A patch that mixes oily and acidic side chains poses a chemical problem: a binder has to cover the hydrocarbon without stranding the charges away from water. This site on a PqqD family protein from Actinomycetes is such a patch, and the binder here is an antibody Fv. Every structure and outcome below is a model's prediction, with no experiment behind it.

Target sequence: MTIEQAPVRTVYALEPDVRIRPLPEWAGALVYTPHSPDLHYLNTTAWTVLELCPGRTRDELAEAFVEFVGDTGVEPEQARELLADTVATLRKQHIIAETG

Starting antibody: VH: DVKLVESGGGLVKLGGSLKLSCAASGFTFSRYTMSWVRQTPEKRLELVAVISTASLWTYYPDTVKGRFTISRDNAQNTLYLQMSSLKSEDTALYYCARAIIRSLYAMDYWGQGTTLTVSS VL: DVVMTQTPLSLPVSLGDQASISCRSSQSLLTDDGFTFLHWYLQKPGQSPKLLIYKASKRFSGVPDRFSGSGSGTDFTLKISRVEAEDLGVYFCSQSMSPNPTFGGGTKLEIK

Folding the sequences together gives this model.
């Protein structure tokens, strides 16, 4: 039996101890980052990106997000731009990180 | 083929407890938000509970909050609903349902349901 | 909670008729970033609900094009251009603005 080392995948993950509270009757969420203490409001777009992040590579996240917005008439290039901006914001807020 | 199979329903007395299970197959269970939705004898549909992909958050309407607990075992592709302090208004057909991103999308696949009857 | 009101409660039709079902929400289902979270389900006799239309107007995979959804804000309509026997059952609208989706009371489509 040959055991091969799995390829290293760089995926998104939530920062440690991040807490998420969905907002009833509002398509968004509150997120608390205890290690850079702050409370963040996420609109529908940001919350969708956050929900799609865990365990996905950059390419997998982009594919999922383009599919999510594609039935709203947003072109793929515009979707990728919005995604990149959203990811940058979530990283700056210490909500998500890349691992691997 | 997406498949959701509920089990564990039955007849329970007022104030009793029961645990429902839902076996999932045909998709990557850990990537989907999952829900329990019930259909009353009057045929109304009501959310019971929602759980995110990695159990990062749960949600319960006030009607069941504190009495019901949703959980999941992503390794066994199984969704659970622990119910306690059961009331007559909990009598319903309980469905397991899948959504790709919490409740922003509709519930695209539903199981066949399992019946809970609460008797005095 | 967002209240969903469907009319009519019962809709008797002849096969081949056009059918129209109304759904009204107690608050706008349009988000600030442009999403509309209104969906339609069909529950055929003896079956579980099945997704028919999502995001107000998008047909789910395998749904015939005789089904169309329209509307905005608080007022939504499901139309069936030529009713077939397989379309009979109860139609539910639903909102998903939050993790607490709520459902309309249902509209039973049945033969006259």
């Amino acid at each position: 039996m040959t055991i091969e080392q799995a390829p290293v995948r760089t995926v998104y993950a939530l920062e440690p101890d991040v807490r998420i509270r969905p907002l009833p009757e509002w398509a968004g969420a509150l997120v608390y980052t205890p290690h850079s203490p702050d409370l963040h409001y996420l609109n529908t777009t940001a919350w969708t990106v956050l929900e799609l992040c865990p365990g996905r590579t950059r390419d997998e996240l982009a594919e999922a997000f383009v599919e999510f917005v594609g039935d709203t008439g947003v072109e793929p290039e515009q979707a990728r731009e919005l995604l990149a901006d959203t990811v940058a914001t979530l990283r700056k807020q210490h909500i998500i990180a890349e691992t691997g | 083929d997406v498949k959701l199979v509920e089990s564990g329903g039955g007849l329970v007395k007022l104030g009793g407890s029961l645990k429902l299970s839902c076996a999932a197959s045909g998709f990557t269970f850990s990537r989907y938000t999952m829900s329990w939705v019930r259909q009353t004898p009057e045929k109304r549909l009501e959310l019971v509970a929602v759980i995110s992909t990695a159990s990062l958050w749960t949600y319960y309407p006030d009607t069941v909050k504190g009495r019901f607990t949703i959980s999941r075992d992503n390794a066994q592709n199984t969704l659970y609903l622990q119910m306690s302090s059961l009331k007559s208004e909990d009598t319903a057909l309980y469905y397991c349902a899948r959504a790709i991103i919490r409740s922003l999308y509709a519930m695209d696949y539903w199981g066949q349901g399992t019946t809970l009857t609460v008797s005095s | 909670d967002v209240v969903m009101t469907q009319t009519p409660l019962s809709l008797p039709v002849s096969l081949g008729d056009q059918a129209s079902i109304s759904c009204r929400s107690s608050q706008s289902l349009l988000t600030d970033d442009g999403f509309t979270f209104l969906h339609w389900y069909l529950q055929k006799p003896g079956q579980s609900p099945k997704l028919l239309i999502y995001k107000a107007s998008k047909r789910f995979s395998g749904v015939p094009d005789r089904f169309s959804g329209s509307g905005s804000g608080t007022d939504f309509t499901l139309k069936i251009s030529r009713v077939e026997a397989e379309d009979l059952g109860v139609y539910f609208c639903s909102q998903s603005m939050s993790p607490n989706p709520t459902f309309g009371g249902g509209t039973k489509l049945e033969i006259k």

Numbering runs sequentially along each chain. Antibody residues are labelled heavy-chain or light-chain, and all others belong to the target. Each step builds on the current lead, the best design so far.

## Step 1: Light-chain Phe35Trp

Light-chain Phe35, in CDR-L1, rests against the target's Thr44, Phe68 and Thr72. The binder with Phe35Trp is predicted to roughly match the current lead, which stays. Tryptophan keeps those contacts, reaches Val69 and hydrogen-bonds to Thr45, so either aromatic ring seems to serve.

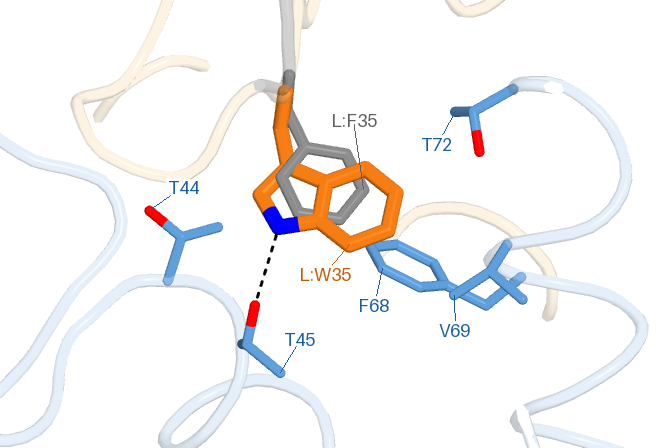
Light-chain Phe35Trp near Thr44, Phe68 and Thr72, with the old side chain gray, the new one orange and target residues blue. These views use one predicted model apiece and draw its polar contacts as dashes; the description keeps to bonds found in a majority of the models.

## Step 2: Light-chain Pro99Ile

Light-chain Pro99, in CDR-L3, leans on the target's Pro22. With Pro99Ile, predicted binding appears essentially unaffected. Isoleucine touches Trp47 as well as Pro22, but the extra hydrocarbon apparently buys little, and proline stays.

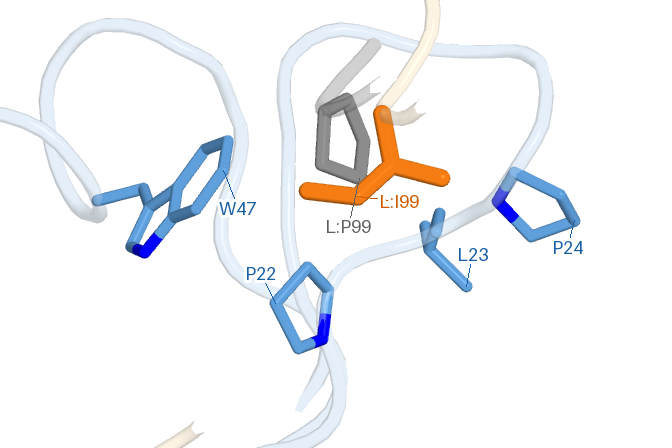
Light-chain Pro99Ile beside the target's Pro22 and Trp47.

## Step 3: Heavy-chain 57 and CDR-L1

Heavy-chain Trp57Ser comes with light-chain Gln27Glu, Asp33Tyr and Phe35Ser. The tryptophan covers Ile20, Pro22 and Trp47 and hydrogen-bonds to Glu51. The glutamine bonds to Glu25's backbone, the aspartate to Asn43 and Thr45, and the phenylalanine lies against Phe68.

In the model, this set seems strongly unfavorable to binding, and it is dropped. No reliable pose emerges. Losing two aromatic rings is a plausible cause, but no single mutation can be blamed.

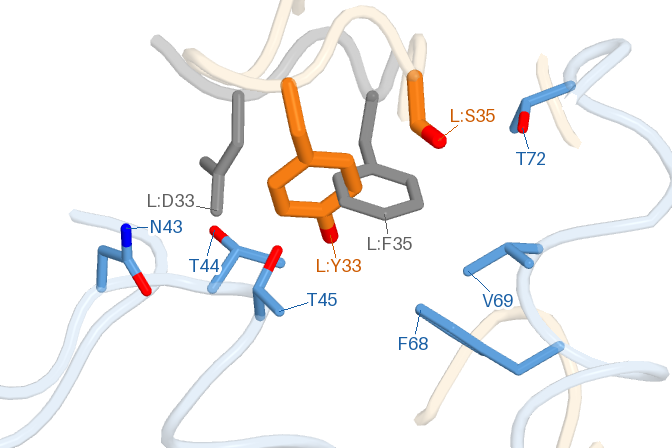
Light-chain Asp33Tyr and Phe35Ser, laid onto the earlier design's pose near Asn43, Thr45 and Phe68.

## Step 4: Light-chain Phe35Val

Light-chain Phe35Val shrinks the side chain that spans Thr44, Phe68 and Thr72. Introducing it lowers predicted affinity, so phenylalanine stays. The model cannot place this variant with confidence. Valine is hydrophobic, but probably too short to do an aromatic ring's job.

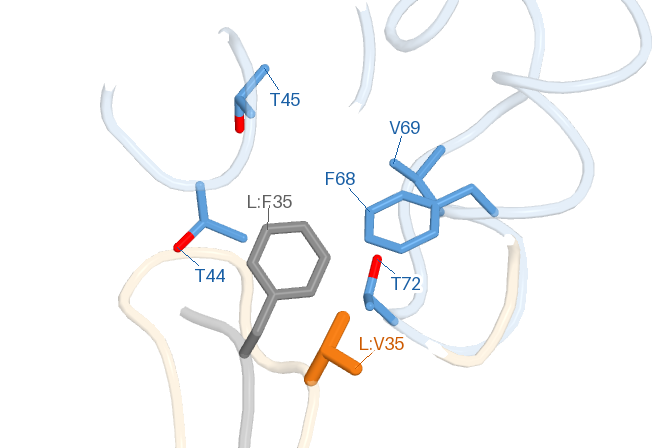
Light-chain Phe35Val near the target's Thr44, Phe68 and Thr72.

## Step 5: Heavy-chain Ala54Leu

Heavy-chain Ala54, in CDR-H2, has no consistent contact with the target. Predicted affinity improves after Ala54Leu, making this the current lead. Leucine reaches the target's Pro54, likely burying nonpolar surface that a methyl group leaves exposed.

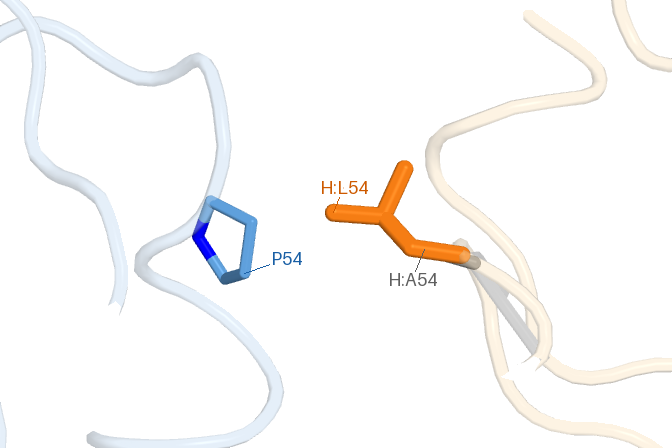
Heavy-chain Ala54Leu beside the target's Pro54.

## Step 6: Light-chain Phe35Glu

Light-chain Phe35Glu puts a charge in place of the ring, which now touches Thr44, Phe68, Val69 and Thr72. Relative to the current lead, modelled binding deteriorates sharply, and the mutation is discarded. There is no dependable pose, but a carboxylate would presumably give up water here and get little in return.

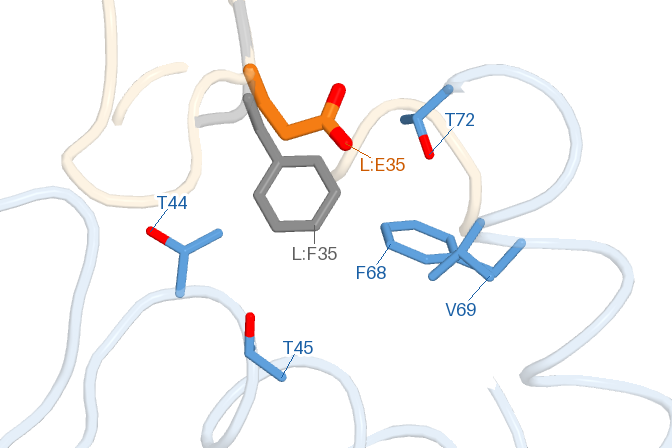
Light-chain Phe35Glu near the target's Thr44, Phe68, Val69 and Thr72.

## Step 7: Light-chain Thr31Ile

Light-chain Thr31, in CDR-L1, only grazes Ala27 and Thr44. The binder with Thr31Ile is predicted to underperform the current lead, so threonine stays. Isoleucine sits more firmly against both, but nearby light-chain Asp33 loses its contact and hydrogen bond with Asn43. The added packing may come at the expense of a more useful polar interaction.

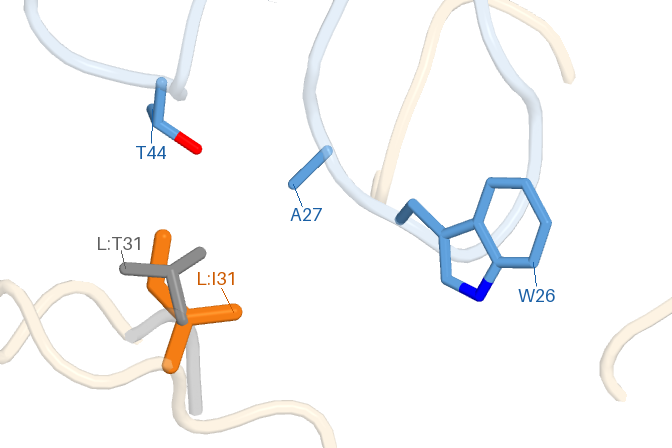
Light-chain Thr31Ile beside the target's Ala27 and Thr44.

## Step 8: Mutations across four loops

Heavy-chain Thr53Arg and Ile100Ser arrive with light-chain Lys58Asn and Asn100Arg. Of the old residues, only the lysine engages the target steadily, touching Asp71 and bonding to its backbone. With all four, predicted binding appears enhanced, and they carry forward.

Heavy-chain Arg53 hydrogen-bonds to the backbone of Glu51 and Pro54, despite the like charge of the target's Arg56 nearby. Heavy-chain Ser100 makes no lasting contact. Light-chain Arg100 lies against Pro24, while light-chain Asn58 touches Asp71 without the old bond. Elsewhere, heavy-chain Leu104 meets Phe68 and heavy-chain Tyr105 bonds to Glu51. Arginine suits backbone carbonyls well, but the credit belongs to the group.

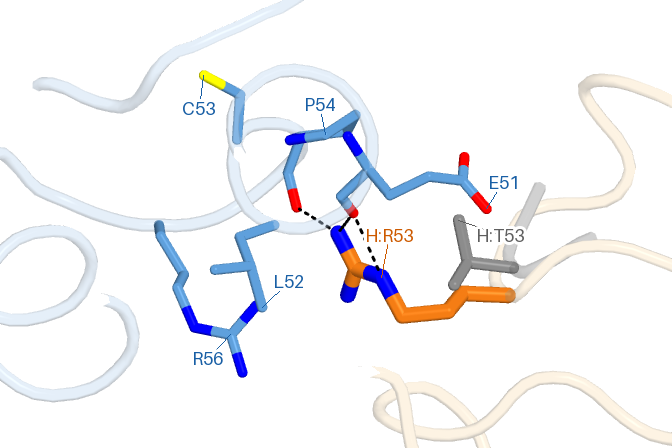
Heavy-chain Thr53Arg near the target's Glu51, Pro54 and Arg56.

## Step 9: Heavy-chain Ile101Val

Heavy-chain Ile101, in CDR-H3, nestles against Glu51 and Leu52. Ile101Val seems unfavorable to predicted binding and is not kept. Valine retains both neighbors and adds Thr48, so the contacts don't explain the loss. It may simply fill the space less well.

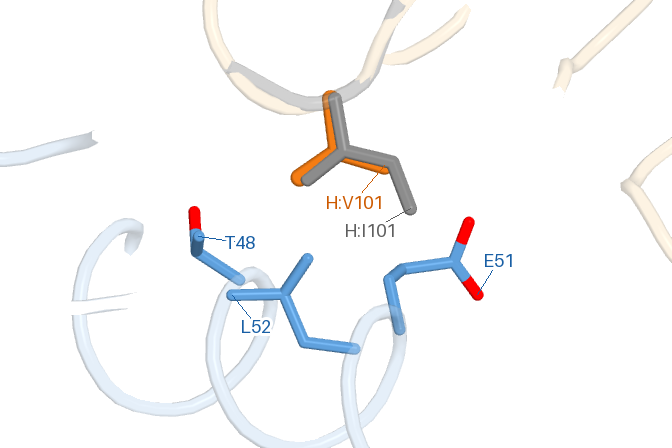
Heavy-chain Ile101Val beside the target's Thr48, Glu51 and Leu52.

## Step 10: Light-chain Met97Leu

Light-chain Met97, in CDR-L3, contacts Ala27. Introducing Met97Leu keeps predicted affinity about level, and the current lead stands. Leucine merely brushes Pro24 and Ala27, while heavy-chain Leu56 picks up Ile20. Close packing at light-chain 97 may not be essential.

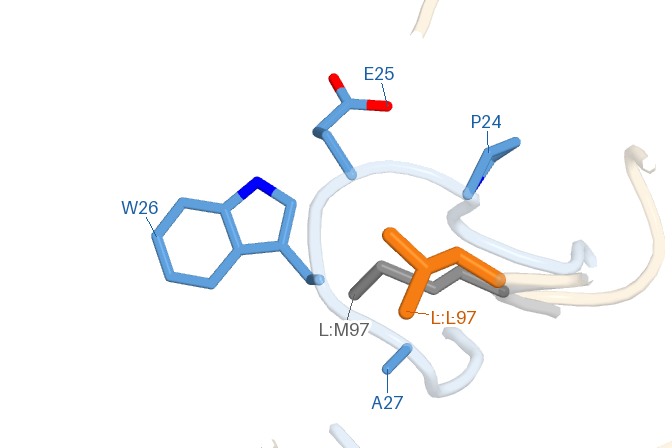
Light-chain Met97Leu near the target's Pro24 and Ala27.

## Step 11: Light-chain Pro99Gly

By now, light-chain Pro99 only skims Trp47. After Pro99Gly, computed affinity is improved, and glycine joins the current lead. It has no steady contact itself, but light-chain Met97 gains Pro24 and light-chain Arg100 bonds to Pro22's backbone. Since isoleucine made little difference earlier, the benefit probably comes from backbone freedom that lets the neighbors settle.

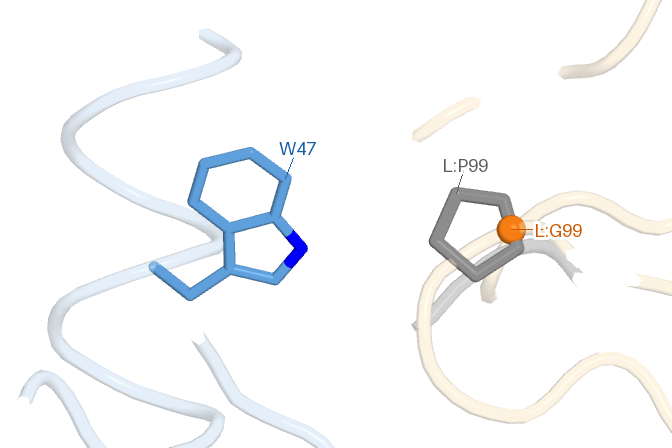
Light-chain Pro99Gly near the target's Trp47.

## Step 12: Heavy-chain Ile101Met

Heavy-chain Ile101Met offers Glu51 and Leu52 a longer, unbranched side chain. Predicted binding deteriorates steeply, so isoleucine stays. Methionine touches the same pair, but heavy-chain Arg102 loses a salt bridge to Asp71 and light-chain Lys55 stops packing against Phe68. Together with valine, this suggests that isoleucine's particular shape helps position CDR-H3.

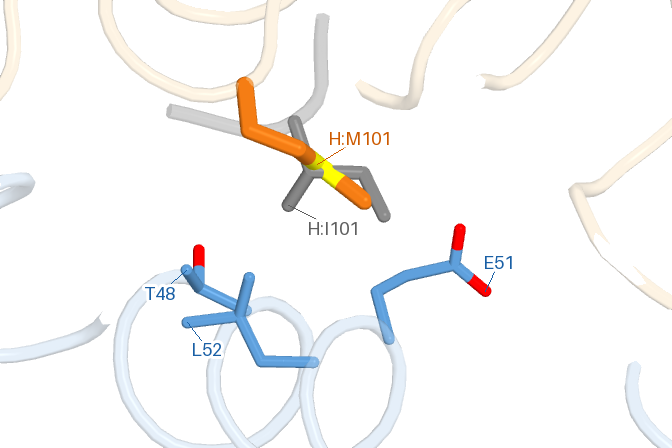
Heavy-chain Ile101Met beside the target's Glu51 and Leu52.

## Step 13: Light-chain Lys55Leu

Light-chain Lys55, in CDR-L2, forms a salt bridge with Asp71, lies against Phe68 and bonds to its backbone. The binder with Lys55Leu is expected to fall far short of the current lead and is set aside. Leucine holds no regular contact, and new packing elsewhere on Thr44 and Trp47 does not compensate. Lysine's reach and charged tip both probably matter.

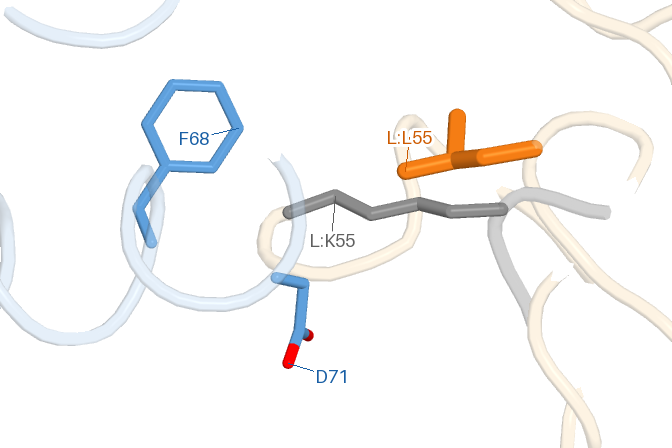
Light-chain Lys55Leu near the target's Phe68 and Asp71.

## Step 14: Heavy-chain Trp57Ile

Heavy-chain Trp57, in CDR-H2, contacts Pro22, Trp47 and Glu51, hydrogen-bonding to that glutamate. With Trp57Ile, modelled binding appears greatly diminished, so tryptophan remains. Isoleucine touches Ile20, Pro22 and Trp47 but loses Glu51, and several light-chain contacts around Phe68 to Thr72 disappear. The indole likely fits because it offers both a broad nonpolar face and a hydrogen-bond donor.

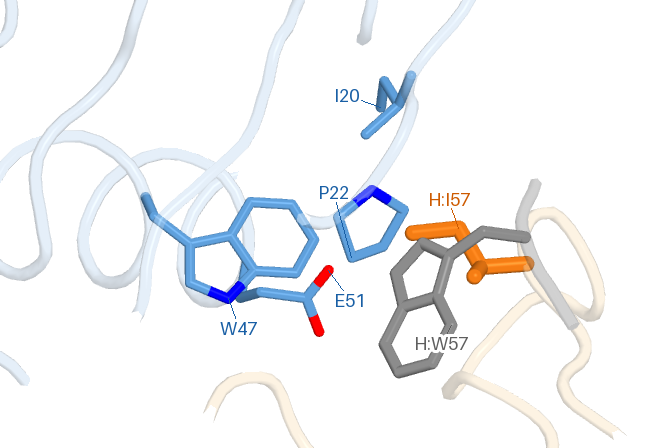
Heavy-chain Trp57Ile among the target's Ile20, Pro22, Trp47 and Glu51.

## Step 15: Three rings and a lysine

Heavy-chain Tyr105Trp accompanies light-chain Phe35Ile, Phe37Tyr and Lys55Ile. The tyrosine bonds to Glu51, the two phenylalanines share Thr44 while reaching Phe68 and Ala27 respectively, and the lysine pairs with Asp71.

The combination seems highly unfavorable to predicted binding and is rejected. No trustworthy pose results. Earlier aliphatic swaps at light-chain 35 and 55 make those positions suspects, though the effects cannot be separated.

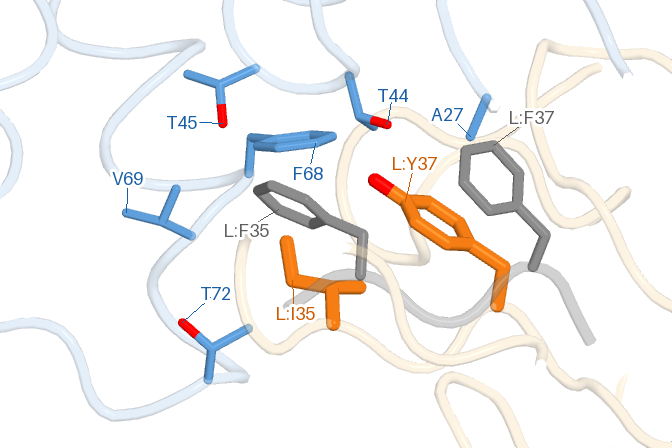
Light-chain Phe35Ile and Phe37Tyr near the target's Ala27, Thr44 and Phe68.

## Step 16: Heavy-chain Arg102His

Heavy-chain Arg102, in CDR-H3, makes salt bridges with Glu67 and Asp71. Introducing Arg102His lowers computed affinity, and arginine stays. Histidine still touches Glu67, but both bridges vanish and other contacts reshuffle. A short, mostly neutral side chain is probably a poor partner for two carboxylates.

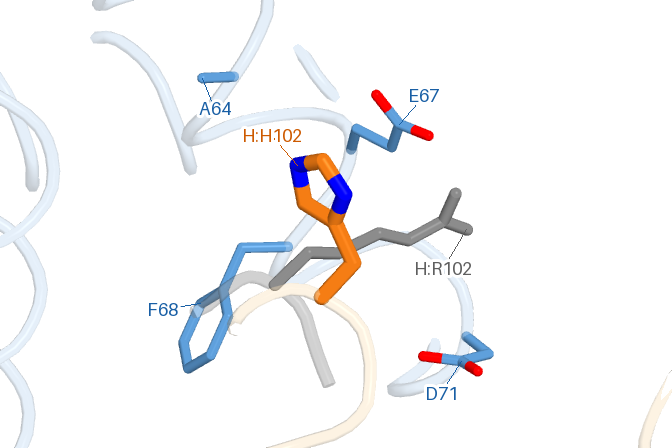
Heavy-chain Arg102His near the target's Glu67 and Asp71.

## Step 17: Heavy-chain Arg53Tyr

Heavy-chain Arg53 bonds to the backbone of Glu51 and Pro54, close to the target's Arg56. Predicted affinity after Arg53Tyr is much reduced, leaving the current lead in place. Tyrosine rests on Glu51 and Pro54 without those bonds, and heavy-chain Arg31 loses a salt bridge to Glu60. Arginine's hydrogen bonds apparently outweigh any repulsion from Arg56.

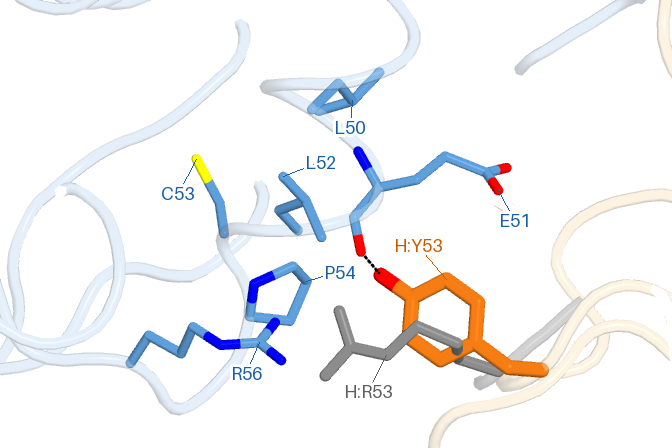
Heavy-chain Arg53Tyr near the target's Glu51, Pro54 and Arg56.

## Step 18: Light-chain Ser98Gly

Light-chain Ser98, in CDR-L3, touches Pro22 and Pro24 and bonds to the backbone of Leu23 and Gly28. With Ser98Gly, predicted binding improves, and the mutation is kept. Glycine makes only glancing contacts, but heavy-chain Arg53 gains a bond to Leu52's backbone, and heavy-chain Tyr105 trades its Glu51 bond for packing on Trp47. The local contacts don't account for the gain, though a more pliable loop may let the antibody seat better.

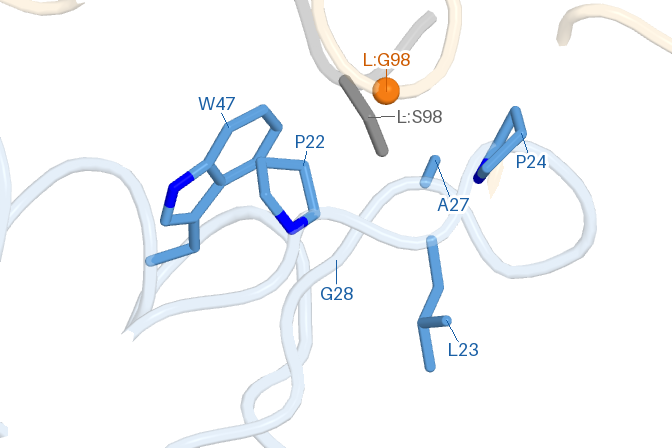
Light-chain Ser98Gly near the target's Pro22, Leu23, Pro24 and Gly28.

## What the target asks for

The step 18 design is the best overall, with a confidently modelled interface and far better predicted binding than the start. It carries heavy-chain Thr53Arg, Ala54Leu and Ile100Ser, plus light-chain Lys58Asn, Ser98Gly, Pro99Gly and Asn100Arg.

Final antibody: VH: DVKLVESGGGLVKLGGSLKLSCAASGFTFSRYTMSWVRQTPEKRLELVAVISRLSLWTYYPDTVKGRFTISRDNAQNTLYLQMSSLKSEDTALYYCARASIRSLYAMDYWGQGTTLTVSS VL: DVVMTQTPLSLPVSLGDQASISCRSSQSLLTDDGFTFLHWYLQKPGQSPKLLIYKASNRFSGVPDRFSGSGSGTDFTLKISRVEAEDLGVYFCSQSMGGRPTFGGGTKLEIK

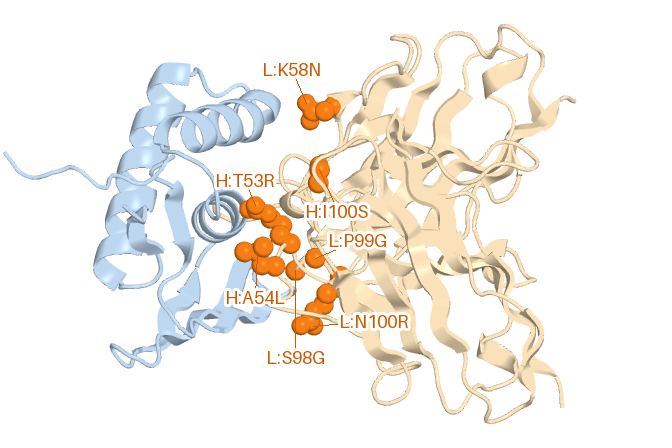
The final complex, with the target pale blue, the binder pale orange and side chains that differ from the start as orange spheres.

The predictions favor well-fitted hydrophobic residues: tryptophan at heavy-chain 57 between Pro22, Trp47 and Glu51, a large aromatic at light-chain 35 against Phe68, isoleucine at heavy-chain 101 on Leu52, and leucine at heavy-chain 54 on Pro54.

They also favor long, positive side chains, with heavy-chain Arg102 and light-chain Lys55 serving the acidic Glu67 and Asp71 patch, and heavy-chain Arg53 bonding to backbone carbonyls. At light-chain 98 and 99, glycine is preferred, probably for its flexibility.

They argue against trading those anchoring rings for small, aliphatic or acidic side chains, removing those positive charges, or adding bulk that disturbs light-chain Asp33's bond to Asn43.